Engineer: The target is an NADH:ubiquinone oxidoreductase 30kDa subunit domain-containing protein from Thermoprotei: MAAKSKVRNVPEKVSRFLEELRKEFKDKILSIKVLTPIRAEVKIARNSHKQIIKWLRDRFAESSYLVTINTVDYIDRGDFELQYEIQLAEDDLKLHLTLKMDIPRANPEVETITDVVPGALLYECENYEMFGVRFIGHPALGKVFLPEDWPDNVYPLRKEVKLIKKVKKVR

The starting nanobody, numbered sequentially rather than by an antibody scheme, is: QLQLVESGGGLVQAGGSLRLSCTASGSTDLMGWFRQGPGKEREFVAVIDTGSGRTYYVDSVKGRFTISRDNAKNTLYLQMNSLKSEDTAVYYCAAELNRGSFDPYWGKGTRVTVSS

In silico complex, binder last:
């Protein structure tokens, strides 16, 4: 099945890769959007990220890398959306791939990928200290950027923390 | 192709110190140390971001180990103080040309044995 696209001229290599991805992971691929000839977003099932990233690593190892991990706070629907930003390269394929995965905001746990991509170690720490996402299996999950005396369980980029700081500051 | 050469391992008594070195044949974005003890899986020890100079350590070595880098020589160091028997392991240098690389480079390892 061809991927859904907002771009009329999807490169054949990109289209073929996305078909391979959907065939390999089937119901774990929830949706695919091709945004530009070199950018695609893939929404994936909860807890499927590690196996998909491992498959990408095994297929694209030489020139590919994890650019970063982002968290988007959808407080109104009770979710965090994790975004694994991946640059894929192979011969004449160039694709920036975003894997999007929703996790519950109330107990935000997700399996670490540090055993697949060791460089994810600091990216996972960043998302833990800013949003409180716990990366199960991470060898040293902790504060990297916040001051050591920063209060535990206060996650500065969560939307409710910003509102609390505004009220305190006014008083 | 990046080459990583470790040195500085050896036998040391508990409470003692060792300094490990790892020389990279070219530029890197991220360098770090991992270790593998007898019958255990490889575990993270310390990492340095070569651009920012920020360092990060596993909790069990904080305050005892210091990672540092000589950017001019592309050489990574691990100063290990107050060594304990549980620090006994083969220590591996790891490097990434780009942060988050799918296929990092690994050294062959250097053995550290801490005796009672």
């Amino acid at each position: 099945m061809a991927a859904k696209s907002k771009v009329r001229n999807v490169p054949e290599k990109v289209s073929r890769f996305l078909e391979e991805l959907r065939k390999e992971f089937k119901d774990k691929i929830l949706s695919i959007k091709v945004l530009t000839p070199i950018r695609a977003e893939v929404k994936i099932a909860r807890n499927s990220h590690k196996q998909i990233i491992k498959w990408l690593r095994d297929r694209f190892a030489e020139s590919s890398y994890l650019v970063t991990i982002n968290t988007v706070d959808y407080i109104d629907r009770g979710d965090f959306e994790l975004q694994y930003e991946i640059q894929l390269a192979e011969d004449d394929l160039k694709l920036h791939l975003t894997l999007k995965m929703d996790i519950p905001r109330a107990n935000p746990e997700v399996e670490t990928i540090t055993d697949v991509v060791p460089g994810a170690l600091l990216y996972e720490c960043e998302n833990y200290e800013m949003f409180g996402v716990r990366f199960i299996g991470h060898p040293a999950l902790g504060k990297v950027f916040l001051p050591e005396d920063w209060p535990d369980n206060v996650y500065p980029l969560r939307k409710e923390v910003k509102l609390i700081k505004k009220v305190k500051k006014v008083r | 192709q990046l080459q990583l050469v470790e040195s500085g391992g050896g036998l040391v008594q508990a409470g003692g110190s060792l300094r490990l070195s790892c020389t990279a044949s070219g530029s890197t974005d991220l360098m770090g140390w991992f270790r593998q003890g007898p019958g255990k899986e490889r575990e993270f020890v310390a990492v340095i971001d070569t651009g920012s100079g920020r360092t990060y350590y596993v909790d069990s070595v904080k305050g005892r180990f210091t990672i540092s880098r000589d950017n001019a020589k592309n050489t990574l160091y691990l100063q290990m103080n107050s060594l304990k028997s549980e620090d006994t392991a083969v220590y591996y240098c790891a490097a990434e040309l780009n942060r988050g690389s799918f296929d990092p480079y690994w050294g062959k390892g250097t053995r550290v044995t801490v005796s009672s």

Analyst: All structures and binding effects here are computed predictions, not laboratory measurements.

Engineer: What does G100→D do in the binder's CDR3 loop?

Analyst: Predicted affinity decreases. The binder's G100 makes a backbone-to-backbone hydrogen bond with the target's L66, whereas the mutant has no reliable placement. A charged side chain may be hard to accommodate where the two backbones run so close.

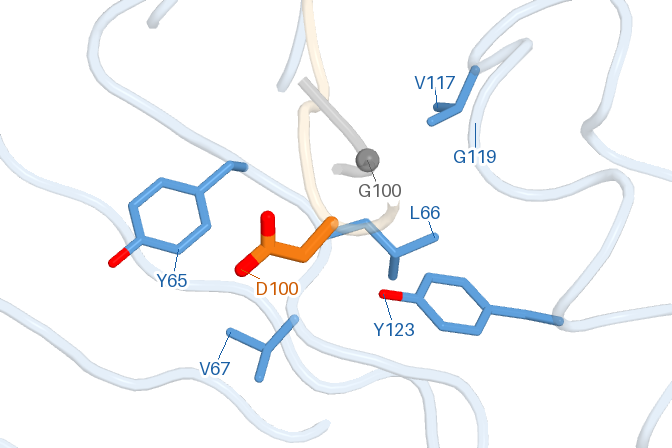
G100→D near the target's Y65, L66 and Y123, with the old side chain gray, the new one orange and target residues blue. These views use one predicted model apiece and draw its polar contacts as dashes; only those that persist from model to model count as bonds in the text.

Engineer: What about E96→T, G100→V and F102→R together, all in CDR3?

Analyst: This is expected to be a weaker binder, so the parent sequence stays. There, the binder's E96 hydrogen-bonds to the target's G119 backbone, and F102 sits in a pocket formed by the target's L56, R57, S64, Y65, L66, I86 and V117. The mutant's position is uncertain. Arginine seems ill suited to such a hydrophobic site, though any of the three changes could contribute.

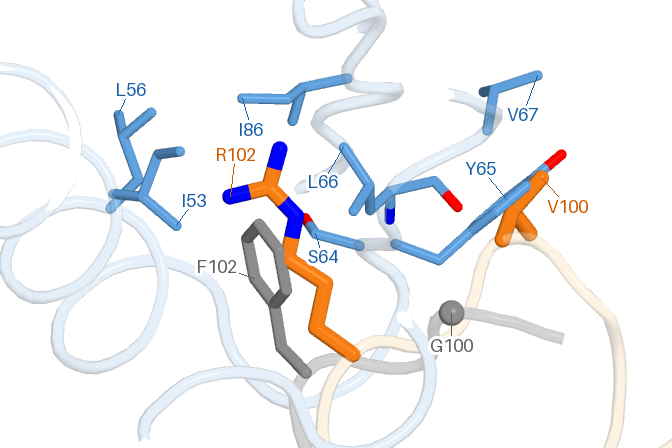
F102→R and G100→V, overlaid on the parent's pose near the target's L56, L66 and I86.

Engineer: And R54→T, in CDR2?

Analyst: It is predicted to be helpful and joins the parent sequence. The binder's R54 lies against the target's V144 and F145 and hydrogen-bonds to the V144 backbone, while the shorter threonine only grazes both. The contacts don't explain the gain.

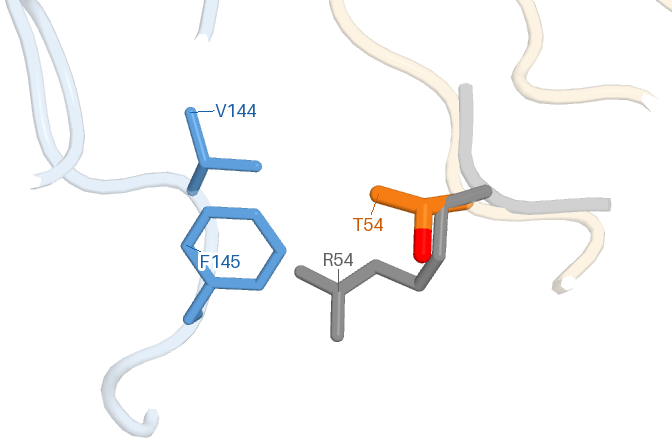
R54→T beside the target's V144 and F145.

Engineer: With T54 in place, how does R99→L in CDR3 fare?

Analyst: The modelled interaction gets much weaker, and the change is dropped. The binder's R99 rests against the target's L122 and Y123, but with leucine no convincing complex emerges. Arginine's reach or charge may matter in this particular sequence.

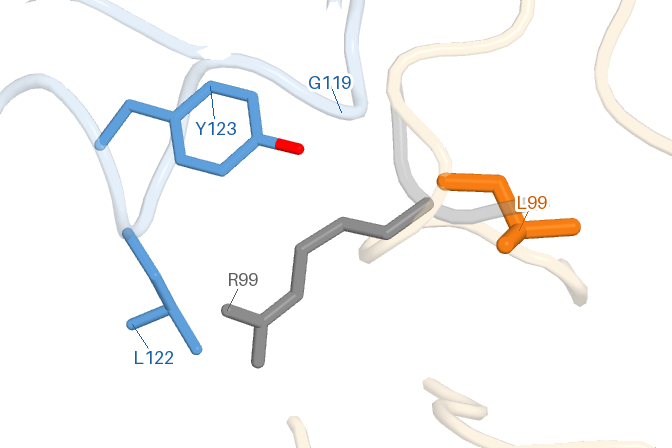
R99→L near the target's G119, L122 and Y123.

Engineer: Suppose R99→L comes with Y56→H, at the edge of CDR2, and D103→K in CDR3?

Analyst: Predicted affinity increases, and all three carry forward. H56 keeps tyrosine's contacts with the target's L122, A140 and V144 and its hydrogen bond to the A140 backbone, but gives up L121, C125 and the bond to G142. L99 touches the target's Y123. D103 brushes the target's A61, whereas K103 brushes R57, F60 and E62. The binder's T54 also settles against the target's F145.

No single change can take the credit. Still, leucine at 99 is predicted to be very harmful alone, so its effect seems to depend on the rest of the binder.

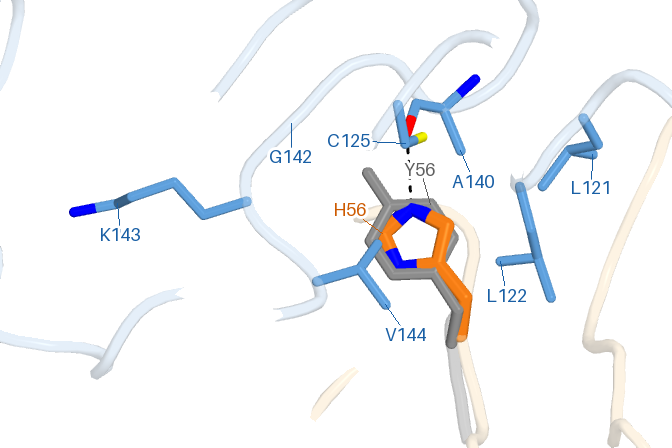
Y56→H among the target's L122, A140 and V144.

Engineer: What happens with S101→F in CDR3?

Analyst: The predicted effect is strongly negative, so serine stays. S101 only skims the target's S64, Y65 and V117. Phenylalanine leans on Y65, but the binder's N98 loses its own contact with that residue, and T54 leaves the target's F145. The ring may win its place by disturbing the wider fit.

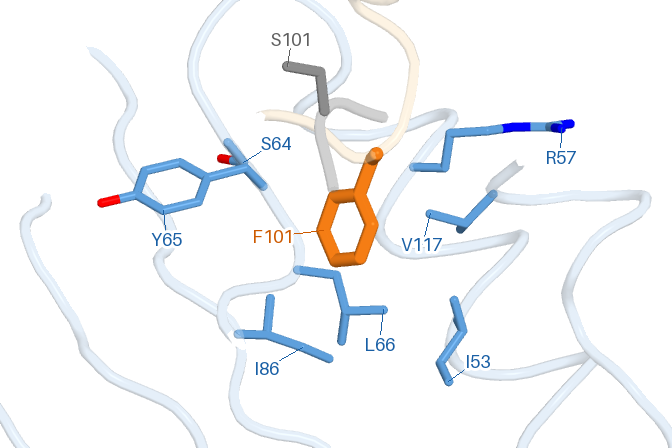
S101→F near the target's S64, Y65 and V117.

Engineer: How about L99→E with F102→N?

Analyst: That mutant is expected to be a far weaker binder. In the parent sequence, L99 meets the target's Y123, and F102 fills its pocket while bonding backbone to backbone with the target's S64. The mutant cannot be placed with confidence, plausibly because two hydrophobic contacts are handed to polar side chains.

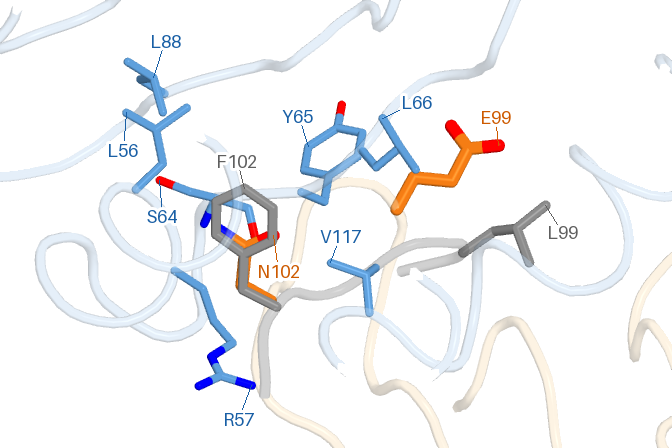
F102→N and L99→E, overlaid on the parent's pose near the target's L56, Y65 and V117.

Engineer: And G100→L with S101→Q?

Analyst: The modelled interaction gets weaker, and neither is kept. L100 preserves the backbone bond to the target's L66 and adds packing against L66, G119 and Y123, while Q101, like serine, makes only glancing contact. The binder's L30 reaches the target's L122, and its F34 and L99 reach P118.

However, the binder's E96, N98 and T54 lose the target's G119, Y65 and F145, respectively. The added hydrophobic contact apparently fails to repay those losses.

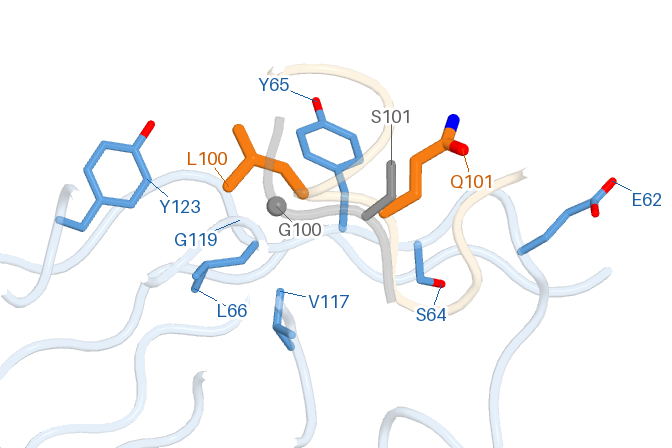
G100→L and S101→Q beside the target's Y65, L66 and Y123.

Engineer: What if T54→R restores the original arginine, alongside L99→Y?

Analyst: This is expected to be a stronger binder and becomes the parent sequence. R54 touches the target's F145, as threonine does. Y99 spans the target's L122 and Y123, where leucine reaches only Y123. The broader aromatic surface is a plausible source of the gain, although the two changes aren't separated.

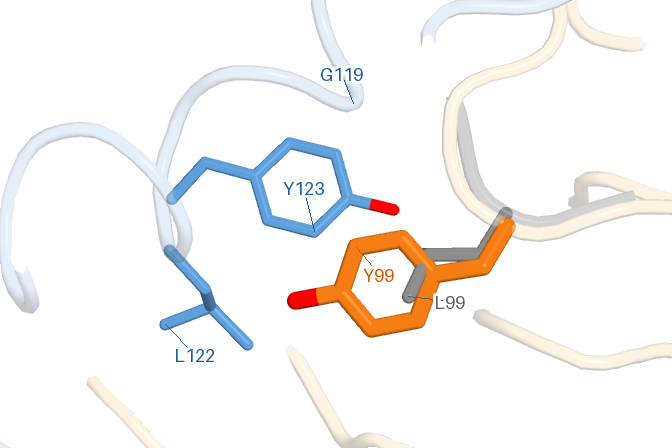
L99→Y beside the target's G119, L122 and Y123.

Engineer: From there, what do E96→H and S101→W do?

Analyst: Predicted affinity decreases sharply. H96 touches the target's P118 instead of hydrogen-bonding to G119. W101 goes from serine's light contact into the pocket lined by the target's L56, I86 and V117, which F102 occupies in the parent sequence.

The loop appears to rearrange. The binder's N98 and Y99 gain hydrogen bonds to the target's backbone at E62 and G119, and H56 gains contact with the target's C125. But Y99 leaves the target's L122 and Y123, and G100 loses its bond to the target's L66.

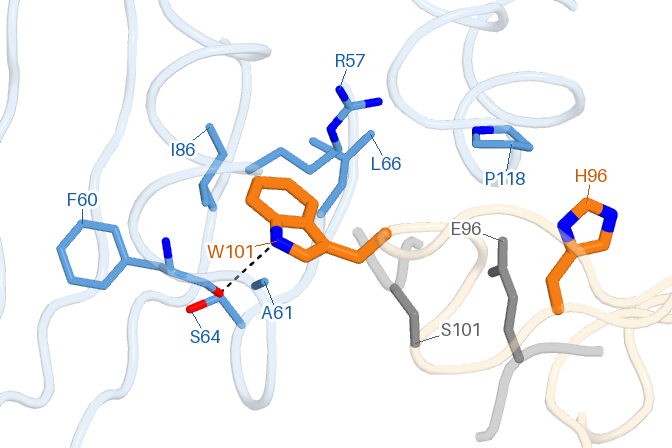
S101→W and E96→H near the target's R57, I86 and P118.

Engineer: What about R54→S with H56→Y?

Analyst: The pair is predicted to be very harmful. In the parent sequence, R54 covers the target's F145 and H56 covers L122, A140 and V144, while the mutant has no dependable binding arrangement. Tyrosine at 56 is accommodated earlier, even with a small threonine at 54, so the contacts offer no simple explanation.

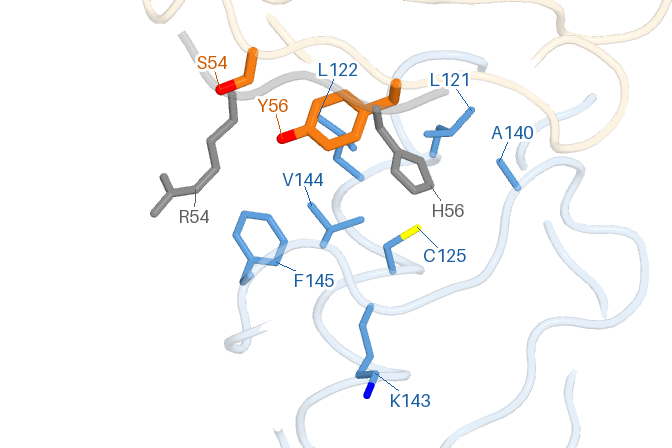
H56→Y and R54→S near the target's A140, V144 and F145.

Engineer: What does F102→N do by itself?

Analyst: The modelled interaction gets far weaker. Without the ring that nestles among the target's L56, Y65, I86 and V117, the binder finds no well-defined position. This isolates position 102 and suggests that a small polar amide cannot replace its hydrophobic anchor.

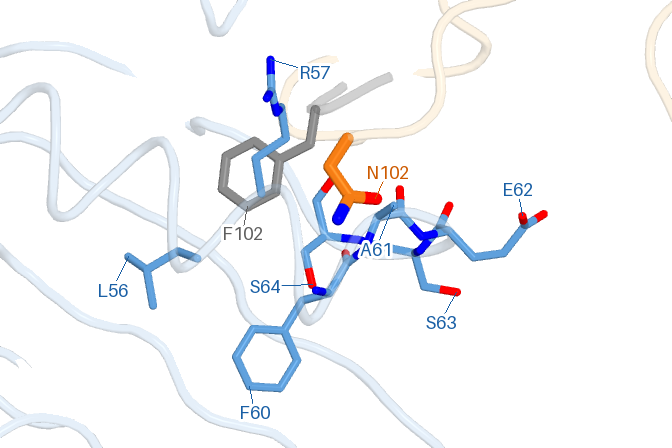
F102→N, overlaid on the parent's pose near the target's L56, R57 and S64.

Engineer: And Y99→F?

Analyst: It is predicted to be harmless, with no clear gain, so tyrosine stays. Both rings lie against the target's L122 and Y123, which suggests that the ring does the work and the hydroxyl adds little.

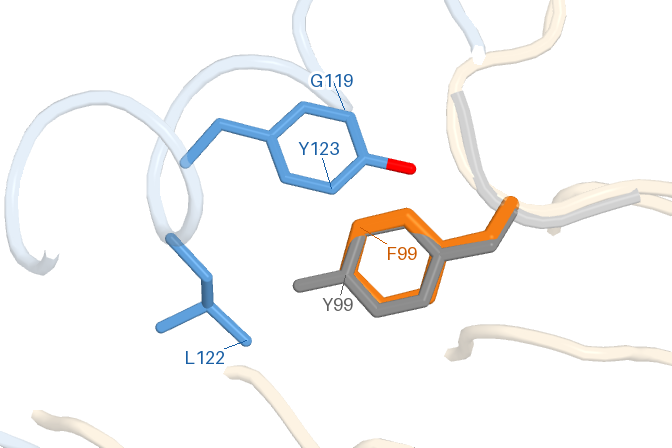
Y99→F beside the target's L122 and Y123.

Engineer: How do R54→Q and H56→N fare together?

Analyst: Their predicted effect is strongly negative. The parent's contacts with the target's L122, A140, V144 and F145 give way to an uncertain complex. Both amides can form hydrogen bonds, but they may offer too little packing surface compared with arginine and histidine. Either change could be responsible.

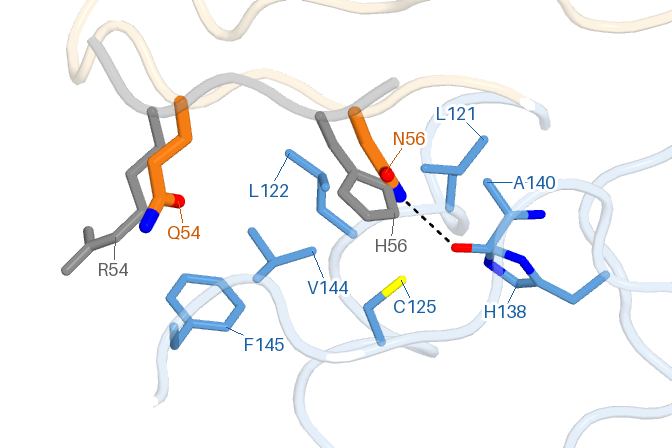
H56→N and R54→Q near the target's L122, A140 and F145.

Engineer: What about H56→M with S101→F?

Analyst: Predicted affinity decreases greatly. Methionine keeps the target's L122 and A140 and adds L121, C125 and H138, but loses V144 and histidine's hydrogen bond to the A140 backbone. F101 presses on the target's S63 and Y65, where serine makes little contact, and the binder's V47 loses the target's L122. Since S101→F alone is predicted to be very harmful in an earlier parent, methionine's share is unclear.

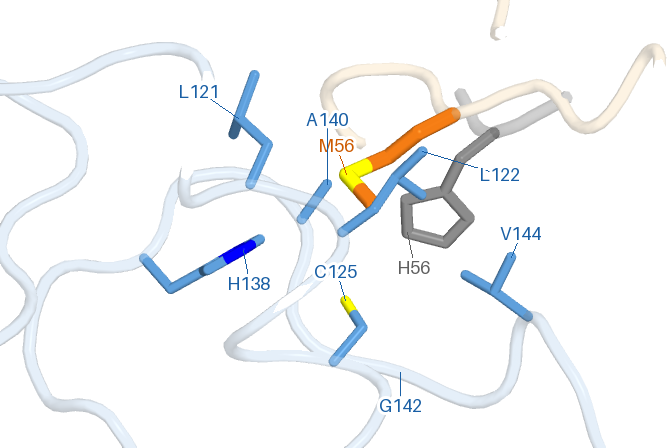
H56→M among the target's L121, L122, C125 and A140.

Engineer: And Y99→L with F102→Q?

Analyst: A much weaker binder is expected. This removes both the ring against the target's L122 and Y123 and the ring in the pocket, leaving no trustworthy placement. Leucine at 99 is tolerated in an earlier parent, so the polar glutamine is the likelier cause, though it isn't isolated.

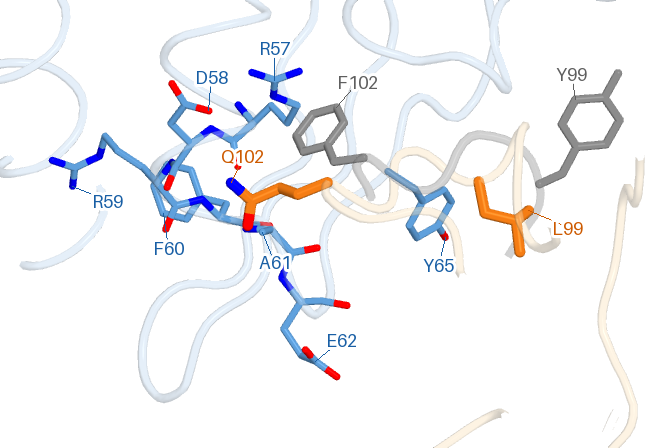
F102→Q and Y99→L, overlaid on the parent's pose near the target's R57, F60 and Y65.

Engineer: What does F102→W do?

Analyst: It is predicted to be very harmful, so phenylalanine stays. Tryptophan still meets the target's R57, S64, Y65, I86 and V117, but touches I53 in place of L56. It hydrogen-bonds to the S64 backbone, yet the backbone-to-backbone pairing is gone, and the binder's K103 loses the target's A61. The larger ring probably fits only by shifting the loop.

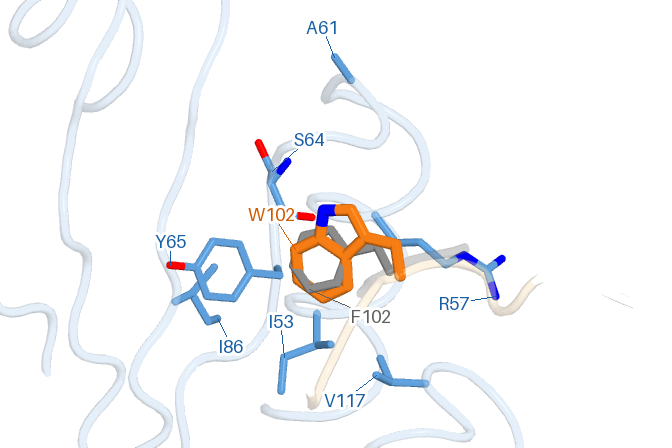
F102→W among the target's I53, S64, I86 and V117.

Engineer: Which design comes out best overall?

Analyst: The one carrying Y56→H, R99→Y and D103→K, with arginine restored at 54. It is expected to be a much stronger binder than the starting nanobody, and its interface is modelled with confidence.

Its sequence is: QLQLVESGGGLVQAGGSLRLSCTASGSTDLMGWFRQGPGKEREFVAVIDTGSGRTHYVDSVKGRFTISRDNAKNTLYLQMNSLKSEDTAVYYCAAELNYGSFKPYWGKGTRVTVSS

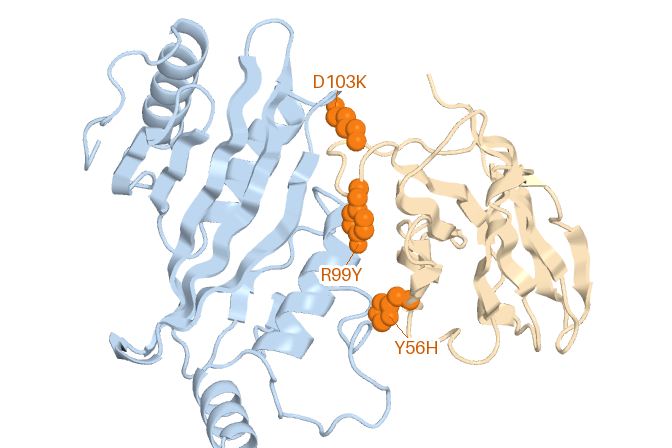
The whole final complex, with the target pale blue, the binder pale orange and side chains that differ from the start as orange spheres.

Engineer: So what does this target want from a binder?

Analyst: The predictions favor phenylalanine at binder position 102, in the pocket around the target's L56, Y65, I86 and V117. They favor glycine at 100, paired with the target's L66 backbone, and a small serine at 101. At 99, either tyrosine or phenylalanine covers the target's L122 and Y123. Around these, the binder's E96 hydrogen-bonds to the target's G119, while N98, K103 and P104 meet the target's Y65, R57 and A61, and P118, respectively.

On the neighboring patch, the favored pair is H56, bonding to the target's A140 backbone, and R54, against the target's F145. That evidence comes from combined changes, and threonine is preferred at 54 in the starting sequence. The binder's framework residues F44 and V47 add hydrophobic contact with the target's L121 and L122, though neither is varied.

The predictions disfavor polar or oversized residues at 102, bulky rings at 101, replacing glycine at 100, and changing 54 and 56 together from that favored pair. Extra packing appears to be a poor trade when it costs the loop its existing hydrogen bonds to the target's backbone.